A nanobody against a YCII-related protein from Chlorellaceae

Let's begin with a tryptophan. It sits in a strand of our target, a YCII-related domain-containing protein from Chlorellaceae, with a glutamate-rich helix nearby. Strand and helix form most of the site for our binder, a nanobody of 121 residues. Every structure here is computed, and every effect on binding is a model's judgement of the interface, with nothing measured.

The target sequence is: MQASAASGNTYHVLQYKFVPDMETKRAPVRQAHLDYLKNLADEKKLAMGGALVEPLDSSLLIFRNISKEEVEKIAVEDPYTKGDLVAEWTVRRYMRVVGDAE

The starting nanobody is: QVQLVESGGGLVQAGGSLRLSCAASGYAELFRYLGWFRQAPGKEREGVAAMRSKDGSTLYADSVKGRFTISRDKGKNTVYLQMDSLKPEDTATYYCAALGGILSRRTAQHWGQGTQVTVSS

Predicted starting complex, target first:
């Protein structure tokens, strides 16, 4: 029996760990990064994205209804990653238990 | 999709050598590092060696430095681990991995199935 394609959302979390002094170093590429994320949100792929602050050292991006492989490609093509501002990144499947994440 | 297939494991006497191969396919070259991990029975999987995809620079665990060498073919689709001067404590399952960062289990996004290396005394 095949599973229905109409089942609920699937999620993956992309986590970045930034390089030191990220707030200064991101300046020349920050707008490109924000535009990149905005396009992904407009495509309904990025459900929530943001950075951890105090200090600014990491980011958590929640994607829905796209594969781990697609999120990995999104990570490697991010202006922040291409600009060598991301020291490490990981993608993991995420089970949403509560909360409104469109 | 990324696939990583290890080969070259086996039984070898202490002091001997083995060469492991990892055939990578899909978009594996987009990852920052391709590398080798190992796991002995009852122990956590630990990093052994890694090669940065961009420039071929290498990282090694202290326990294998000077004895193991990571390399790749000119096509960049196969990564090798030359293991010389093998010791019984090198006995483990060796895994190839595609990494989003430093040589750490946490940053490994894809793993191969593993190949067994057994070093007899």
């Amino acid at each position: 029996m095949q599973a229905s394609a109409a089942s609920g959302n699937t999620y993956h979390v992309l986590q970045y760990k930034f390089v030191p002094d990220m707030e200064t170093k991101r300046a020349p590429v920050r707008q490109a990064h924000l535009d990149y994320l905005k396009n992904l949100a407009d495509e309904k792929k990025l459900a929530m994205g943001g950075a951890l602050v105090e200090p600014l050292d990491s980011s958590l991006l929640i994607f829905r209804n796209i594969s781990k492989e697609e999120v990995e490609k999104i990570a490697v093509e991010d202006p922040y990653t291409k600009g060598d501002l991301v020291a490490e990144w990981t993608v993991r499947r995420y089970m949403r238990v509560v909360g409104d994440a469109e | 999709q990324v696939q990583l297939v290890e080969s070259g494991g086996g039984l070898v006497q202490a002091g001997g050598s083995l060469r492991l191969s990892c055939a990578a396919s899909g978009y594996a070259e987009l990852f920052r590092y391709l590398g080798w991990f190992r796991q002995a029975p009852g122990k956590e999987r630990e990093g052994v060696a890694a090669m940065r995809s961009k420039d071929g620079s290498t990282l090694y665990a202290d326990s294998v430095k000077g004895r193991f060498t990571i390399s790749r073919d000119k096509g960049k689709n196969t990564v090798y681990l030359q293991m010389d001067s093998l010791k019984p404590e090198d006995t483990a399952t060796y895994y190839c991995a595609a990494l989003g960062g430093i040589l750490s289990r946490r940053t490994a996004q894809h793993w191969g199935q593993g190949t067994q290396v057994t070093v007899s005394s």

Numbering runs sequentially along each chain, with no antibody scheme. That tryptophan is the target's Trp89, and the binder meets it with Phe31 of CDR1 and with Gly100 and Gln109 of CDR3. On the target's helix, Glu72 touches the binder's Tyr27, Phe31 and His110. Each variant is built on the best design so far, which we call the parent, and is compared with it.

Variant 1. If you make S104R in this binder, predicted binding to the target stays about where it was. Ser104, in CDR3, has no steady contact, whereas arginine forms a salt bridge with the target's Glu88. The charges suit each other, but the binder's Arg106 already pairs with that glutamate, so another partner may add little. We keep the starting design.

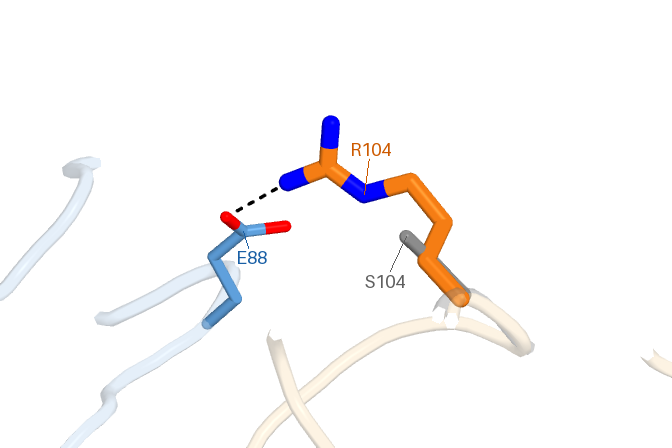
S104R is shown near the target's Glu88, with the old side chain in gray, the new one in orange and target residues in blue. Throughout, dashed lines are the polar contacts of just the one model drawn; a bond that most other predictions lack is treated as absent in the text.

Variant 2. Put simply, G100Y is predicted to make this binder stick far less tightly. Gly100 of CDR3 forms a backbone-to-backbone hydrogen bond with the target's Trp89, and with tyrosine there the model cannot place the binder reliably. Such a bond brings the main chains close together, so we can infer that there is little room for a side chain. Glycine stays.

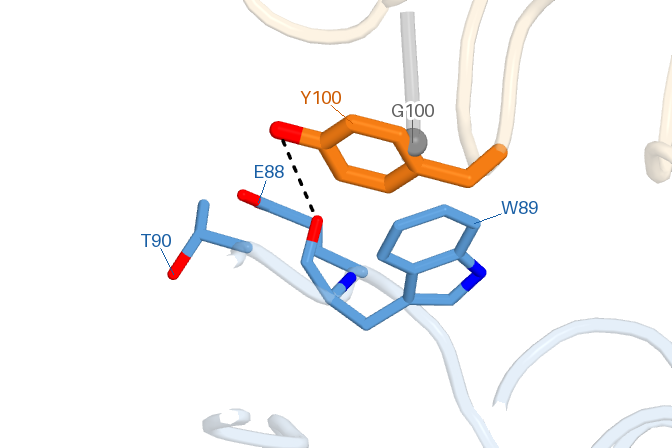
G100Y is shown with the target's Glu88, Trp89 and Thr90.

Variant 3. Y27R leaves the binder's modelled hold on the target looser than the parent's. Tyr27 of CDR1 lies against Glu69, Glu72 and Lys73 of the target's helix and hydrogen-bonds to Glu72. Arginine might seem a natural partner for those glutamates, yet it yields no trustworthy arrangement. The flat ring and its hydroxyl probably offer a fit that positive charge cannot replace. The parent stands.

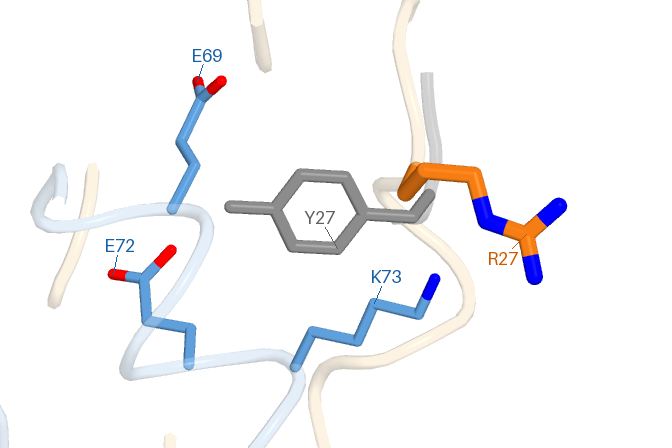
Y27R is shown with the target's Glu69, Glu72 and Lys73.

Variant 4. According to the prediction, Q109A makes the binder about as good at holding the target as before. Gln109 rests against the target's Trp89 and Thr90 and hydrogen-bonds to the backbone of Val91, while its own backbone bonds to Lys68. Alanine retains only the Lys68 bond, and elsewhere the binder's Tyr27 gains a hydrogen bond to the backbone of the target's Glu69. The glutamine side chain looks busy but appears dispensable. With no gain, the parent is unchanged.

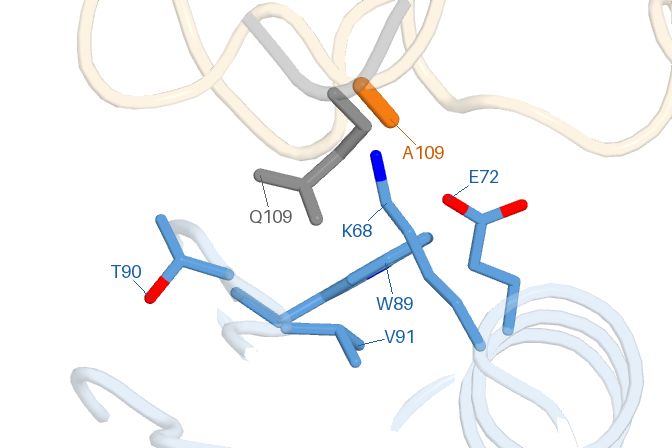
Q109A is shown with the target's Lys68, Glu72, Trp89, Thr90 and Val91.

Variant 5. Introducing Y27N into the binder lowers its predicted affinity for the target. Asparagine can form hydrogen bonds, but it is too short to cover the target's Glu69, Glu72 and Lys73 as tyrosine does, and the binder's position becomes uncertain. Together with the arginine result, this suggests that the helix needs the ring's broad surface. We keep Tyr27.

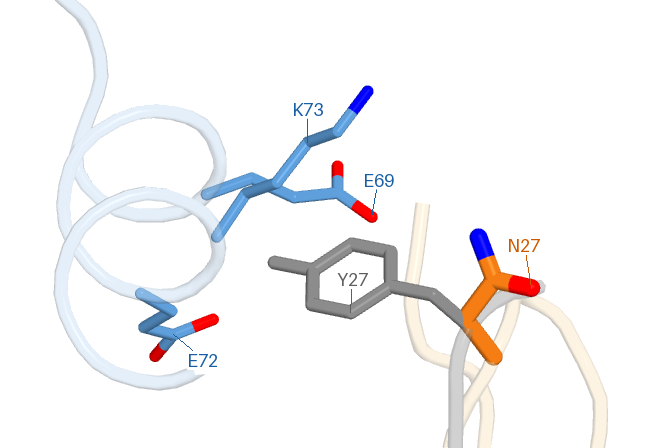
Y27N is shown with the target's Glu69, Glu72 and Lys73.

Variant 6. If you make R32H+G100I+Q109N, computed binding falls sharply. In the parent, Arg32 of CDR1 hydrogen-bonds to the backbone of the target's Val86 and Ala87, while Gly100 and Gln109 both meet Trp89. The variant has no dependable placement. Crowding by isoleucine at position 100 would fit what we saw with tyrosine, but we cannot separate the three substitutions. None is carried forward.

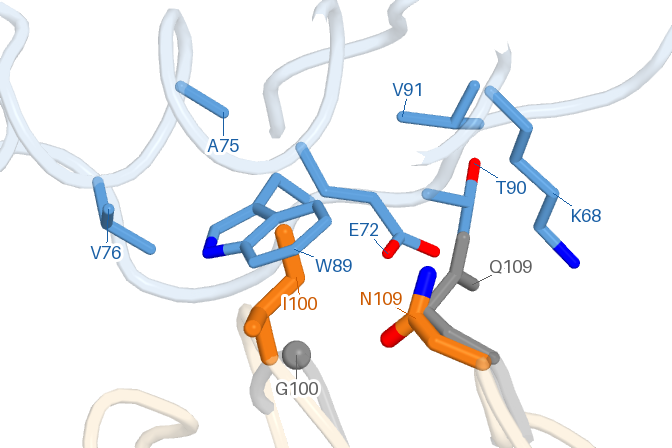
Q109N and G100I are shown with the variant laid onto the parent's pose, near the target's Lys68, Glu72, Ala75, Val76, Trp89, Thr90 and Val91.

Variant 7. Put simply, L30F+R52Y+G101K is expected to make the binder stick much less tightly. Leu30 of CDR1 sits against the target's Val76, Arg52 of CDR2 grazes Asp84, and Gly101 of CDR3 brushes Ala87 and Glu88. The model no longer settles on a complex. Added bulk at position 30 or 101 could be responsible, as could removing a positive charge near the aspartate. We stay with the parent.

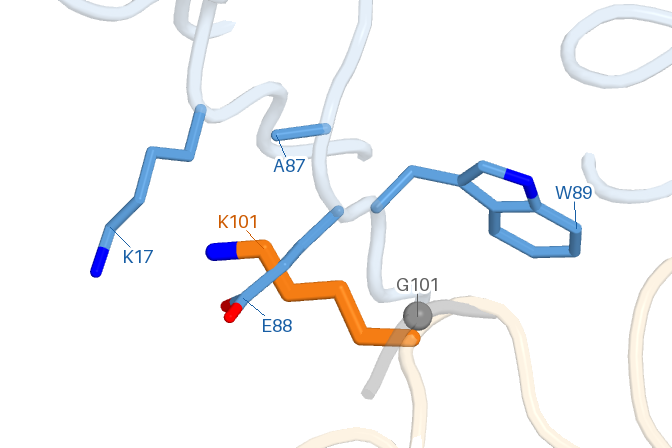
G101K is shown with the variant laid onto the parent's pose, near the target's Lys17, Ala87, Glu88 and Trp89.

Variant 8. Y27E+I102H+Q109A leaves the predicted hold looser than the parent's. Tyr27 gives way to an acid facing the target's acidic Glu69 and Glu72, and Ile102 of CDR3, which leans on Glu88, becomes more polar. The new contacts are too uncertain to read. Since Q109A alone changes little, suspicion falls on the other two, and losing the tyrosine fits the earlier results. The set is dropped.

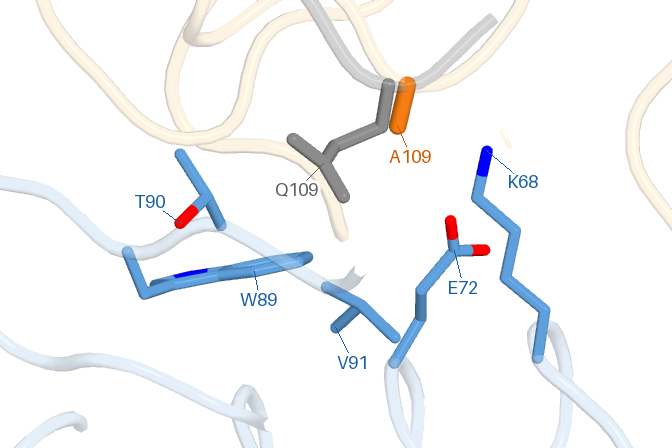
Q109A is shown with the target's Lys68, Glu72, Trp89, Thr90 and Val91.

Variant 9. According to the prediction, Y27T+L30F+G101S makes the binder far worse at holding the target. Both Tyr27 and Leu30 face the target's helix, and here one shrinks while the other grows. Gly101 also acquires a side chain beside the target's Ala87 and Glu88. No reliable complex emerges, and although the missing ring is again a plausible cause, any of the three may contribute. The parent remains.

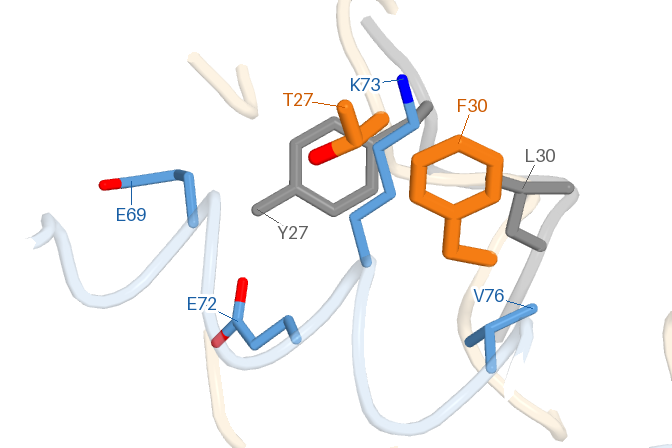
Y27T and L30F are shown with the target's Glu69, Glu72, Lys73 and Val76.

Variant 10. Introducing Q109T greatly lowers the binder's predicted affinity. The parent's contacts with the target's Lys68, Trp89, Thr90 and Val91 give way to an uncertain placement. Losing the glutamine cannot be the whole explanation, because alanine is tolerated. Threonine branches right beside the backbone, and that may crowd the site or disturb the loop where it bonds to Lys68. Gln109 stays.

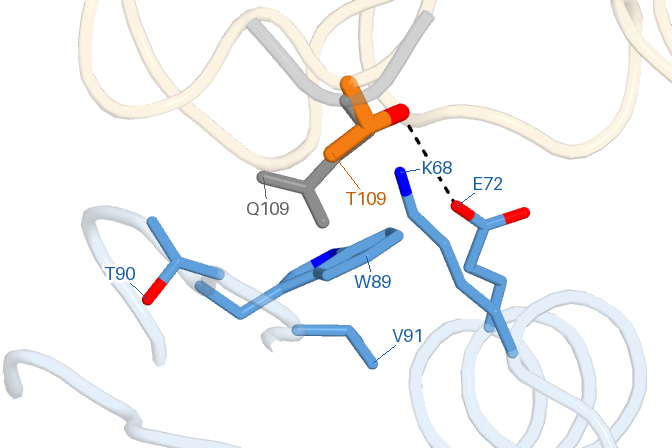
Q109T is shown with the target's Lys68, Glu72, Trp89, Thr90 and Val91.

Variant 11. If you make T107V, modelled binding stays roughly put. Thr107 of CDR3 rests on the target's Glu88, and the similarly shaped valine touches both Glu88 and Thr90. The binder's Tyr27 again gains its bond to the backbone of Glu69. Position 107 seems to supply shape, with little need for a hydroxyl. The substitution is not adopted.

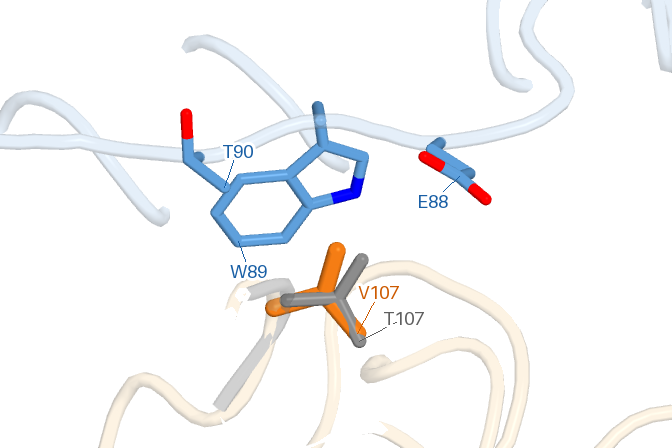
T107V is shown with the target's Glu88, Trp89 and Thr90.

Variant 12. Put simply, L30F+F31W+R32K is predicted to make this binder stick less tightly. This rewrites the stretch of CDR1 where Leu30 meets the target's Val76, Phe31 touches Glu72 and Trp89, and Arg32 bonds to the backbone of Val86 and Ala87. The model is unsure where the variant sits. Larger rings may overfill the space between helix and strand, though the lysine's part is unknown. We keep the parent.

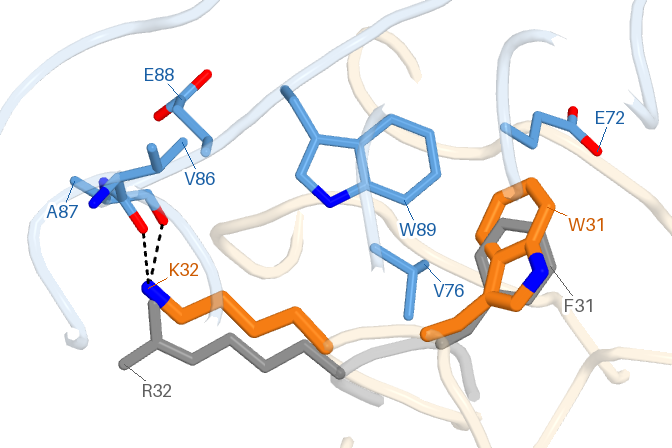
R32K and F31W are shown with the target's Glu72, Val76, Val86, Ala87, Glu88 and Trp89.

Variant 13. R32V leaves the computed hold about as it was. Arginine's hydrogen bonds to the backbone of the target's Val86 and Ala87 disappear, and valine makes only glancing contact with Trp89. Either those bonds are worth little, perhaps because water competes for them, or the small hydrophobic contact makes up for their loss. The starting design is still the parent.

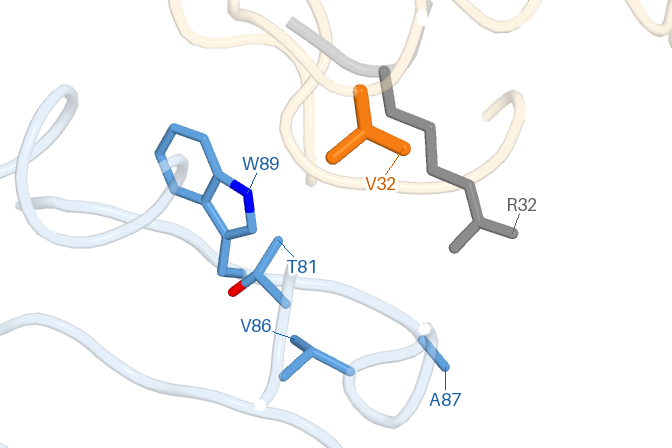
R32V is shown with the target's Thr81, Val86, Ala87 and Trp89.

Variant 14. According to the prediction, R32I makes the binder better at holding the target. Isoleucine gives up the same hydrogen bonds, but it is one carbon longer than valine and settles against the target's Trp89. That extra reach onto the aromatic ring probably explains the difference. Elsewhere, the binder's Tyr27 bonds to the backbone of Glu69, and its Lys54 now lies against Asp84, its salt-bridge partner. This variant becomes the parent.

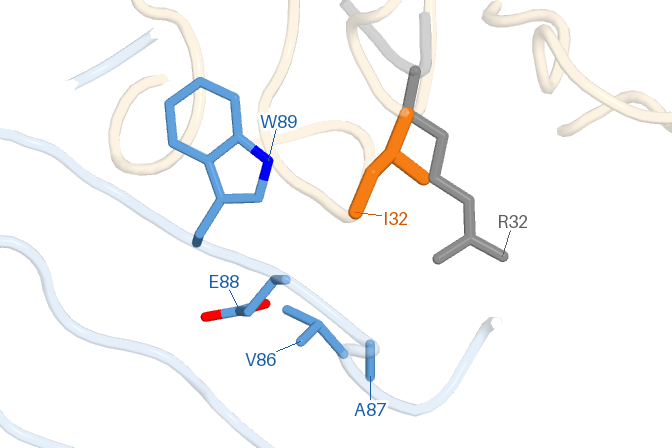
R32I is shown with the target's Val86, Ala87, Glu88 and Trp89.

Variant 15. Introducing Y33S+S104R+A108V raises the predicted affinity by a large margin. Positions 33 and 108 make no steady target contact before or after. Arg104, replacing a serine that also made none, lies along the target's Glu88 and forms a salt bridge with it, though it comes close to the like-charged Lys17. The binder's framework Gln1 now touches the target's Glu69. It is tempting to credit the arginine, but S104R alone made little difference in the starting design. The other substitutions may help position the loops, though the contacts do not establish that. All three join Ile32 in the new parent.

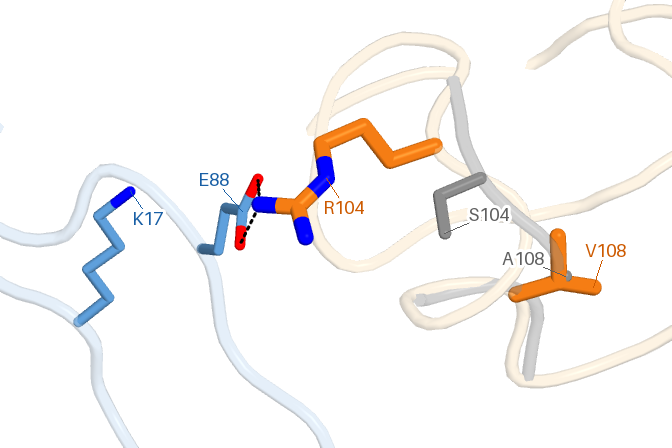
S104R and A108V are shown with the target's Lys17 and Glu88.

Variant 16. If you make R105L, predicted binding stays much the same. Neither arginine nor leucine at this CDR3 position holds a steady contact with the target. The binder's neighbouring Arg104 is no longer close to the target's Lys17, but relieving that like-charge encounter brings no clear benefit. We keep Arg105.

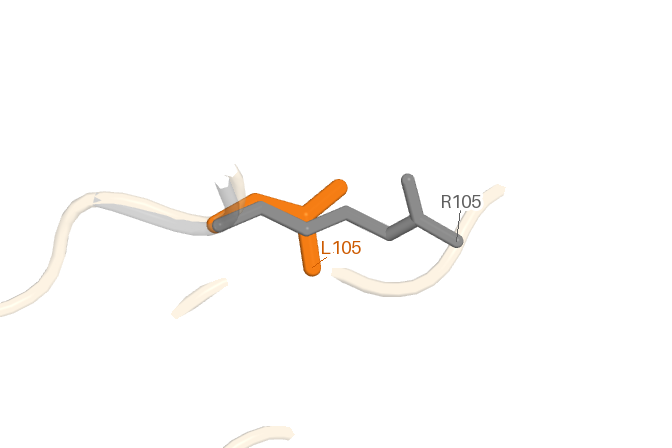
R105L is shown with no target residue close enough to be drawn.

Variant 17. Put simply, G100N is expected to make the binder stick far less tightly. In place of glycine's backbone bond with the target's Trp89, we again get an unresolved placement. Asparagine is much smaller than tyrosine and quite different chemically, yet both fare badly. The likely lesson is that this position needs glycine's lack of a side chain, or its backbone freedom. The parent stands.

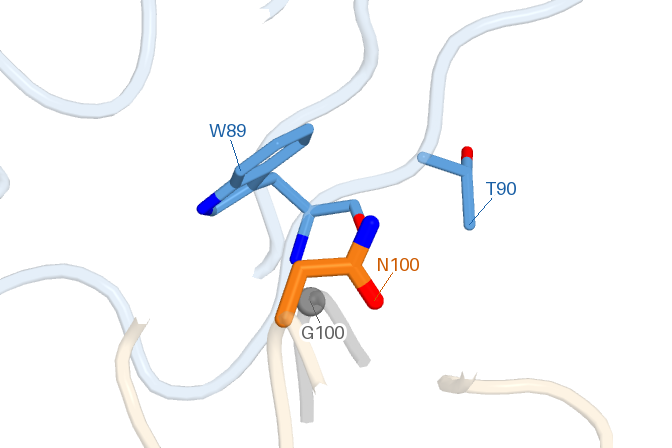
G100N is shown with the target's Trp89 and Thr90.

Variant 18. F31Y+G101Q+R104Y leaves the modelled hold far looser than the parent's. A hydroxyl is added where Phe31 meets the target's Glu72 and Trp89, Gly101 gains a long side chain beside Ala87 and Glu88, and position 104 loses the charge that pairs with Glu88. Each is a plausible cost, but no dependable complex emerges and none is tested alone. We carry none forward.

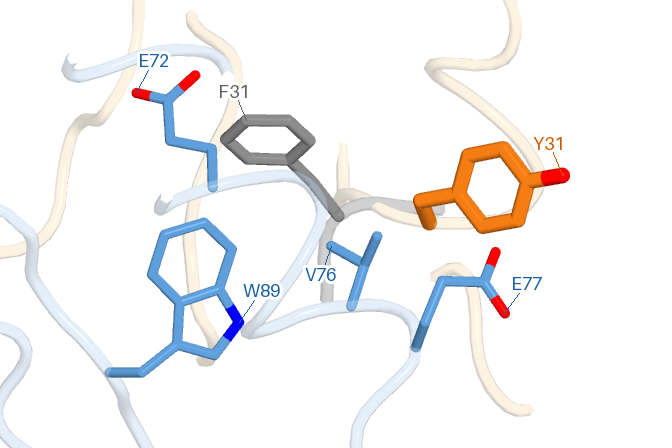
F31Y is shown with the variant laid onto the parent's pose, near the target's Glu72, Val76, Glu77 and Trp89.

Variant 19. According to the prediction, H110N makes the binder worse at holding the target. His110 of CDR3 both rests against the target's Glu72 and hydrogen-bonds to it, while asparagine only skims Lys68 and Glu72. The smaller amide apparently lacks the reach and surface of the ring. His110 stays.

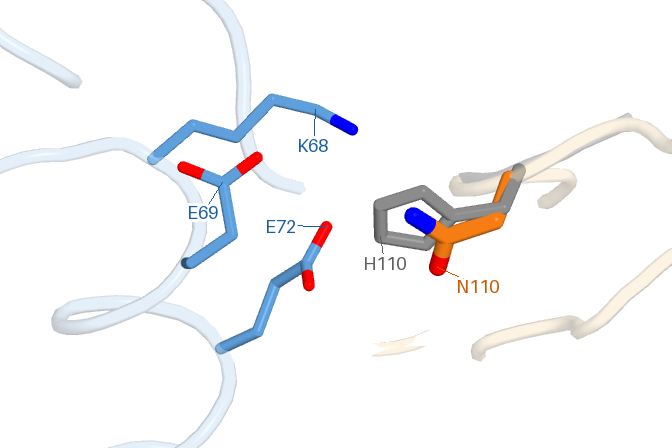
H110N is shown with the target's Lys68, Glu69 and Glu72.

The best design overall is therefore variant 15, which carries R32I+Y33S+S104R+A108V. It is predicted to bind far better than the start, and the model is confident about its interface.

Its sequence is: QVQLVESGGGLVQAGGSLRLSCAASGYAELFISLGWFRQAPGKEREGVAAMRSKDGSTLYADSVKGRFTISRDKGKNTVYLQMDSLKPEDTATYYCAALGGILRRRTVQHWGQGTQVTVSS

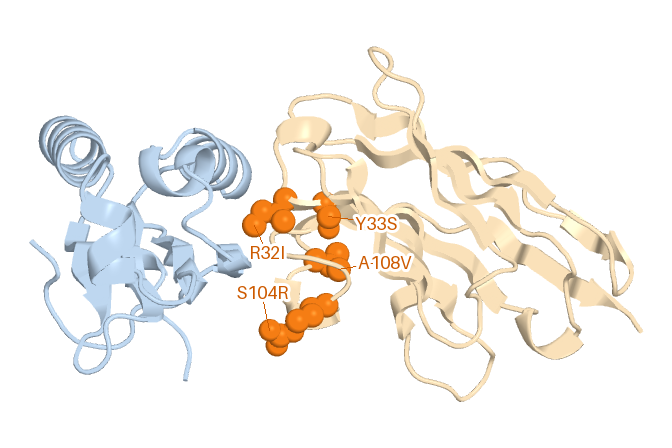
The whole final complex is shown with the target in pale blue, the binder in pale orange and the side chains that differ from the start as orange spheres.

So what does this target want from a binder? At its Trp89, the predictions favor a close backbone approach by Gly100 and hydrophobic company from Phe31 and Ile32, with isoleucine preferred over both arginine and the shorter valine. At its Glu72, they favor rings that also hydrogen-bond, namely Tyr27 and His110. The best design also keeps Leu30 against the target's Val76 and meets exposed acids with positive charge, Arg52 and Lys54 at Asp84 and Arg104 at Glu88, although adding a salt bridge need not help by itself.

The predictions allow some freedom in the binder, with leucine at 105, valine at 107 or alanine at 109. They argue against a side chain at 100, threonine at 109, and giving up the rings at 27 and 110. Enlarging Leu30, Phe31 or Gly101 also calls for caution, though that evidence comes only from combined substitutions. Ser33 and Val108 are worth keeping alongside Arg104, since the largest predicted gain belongs to the three together.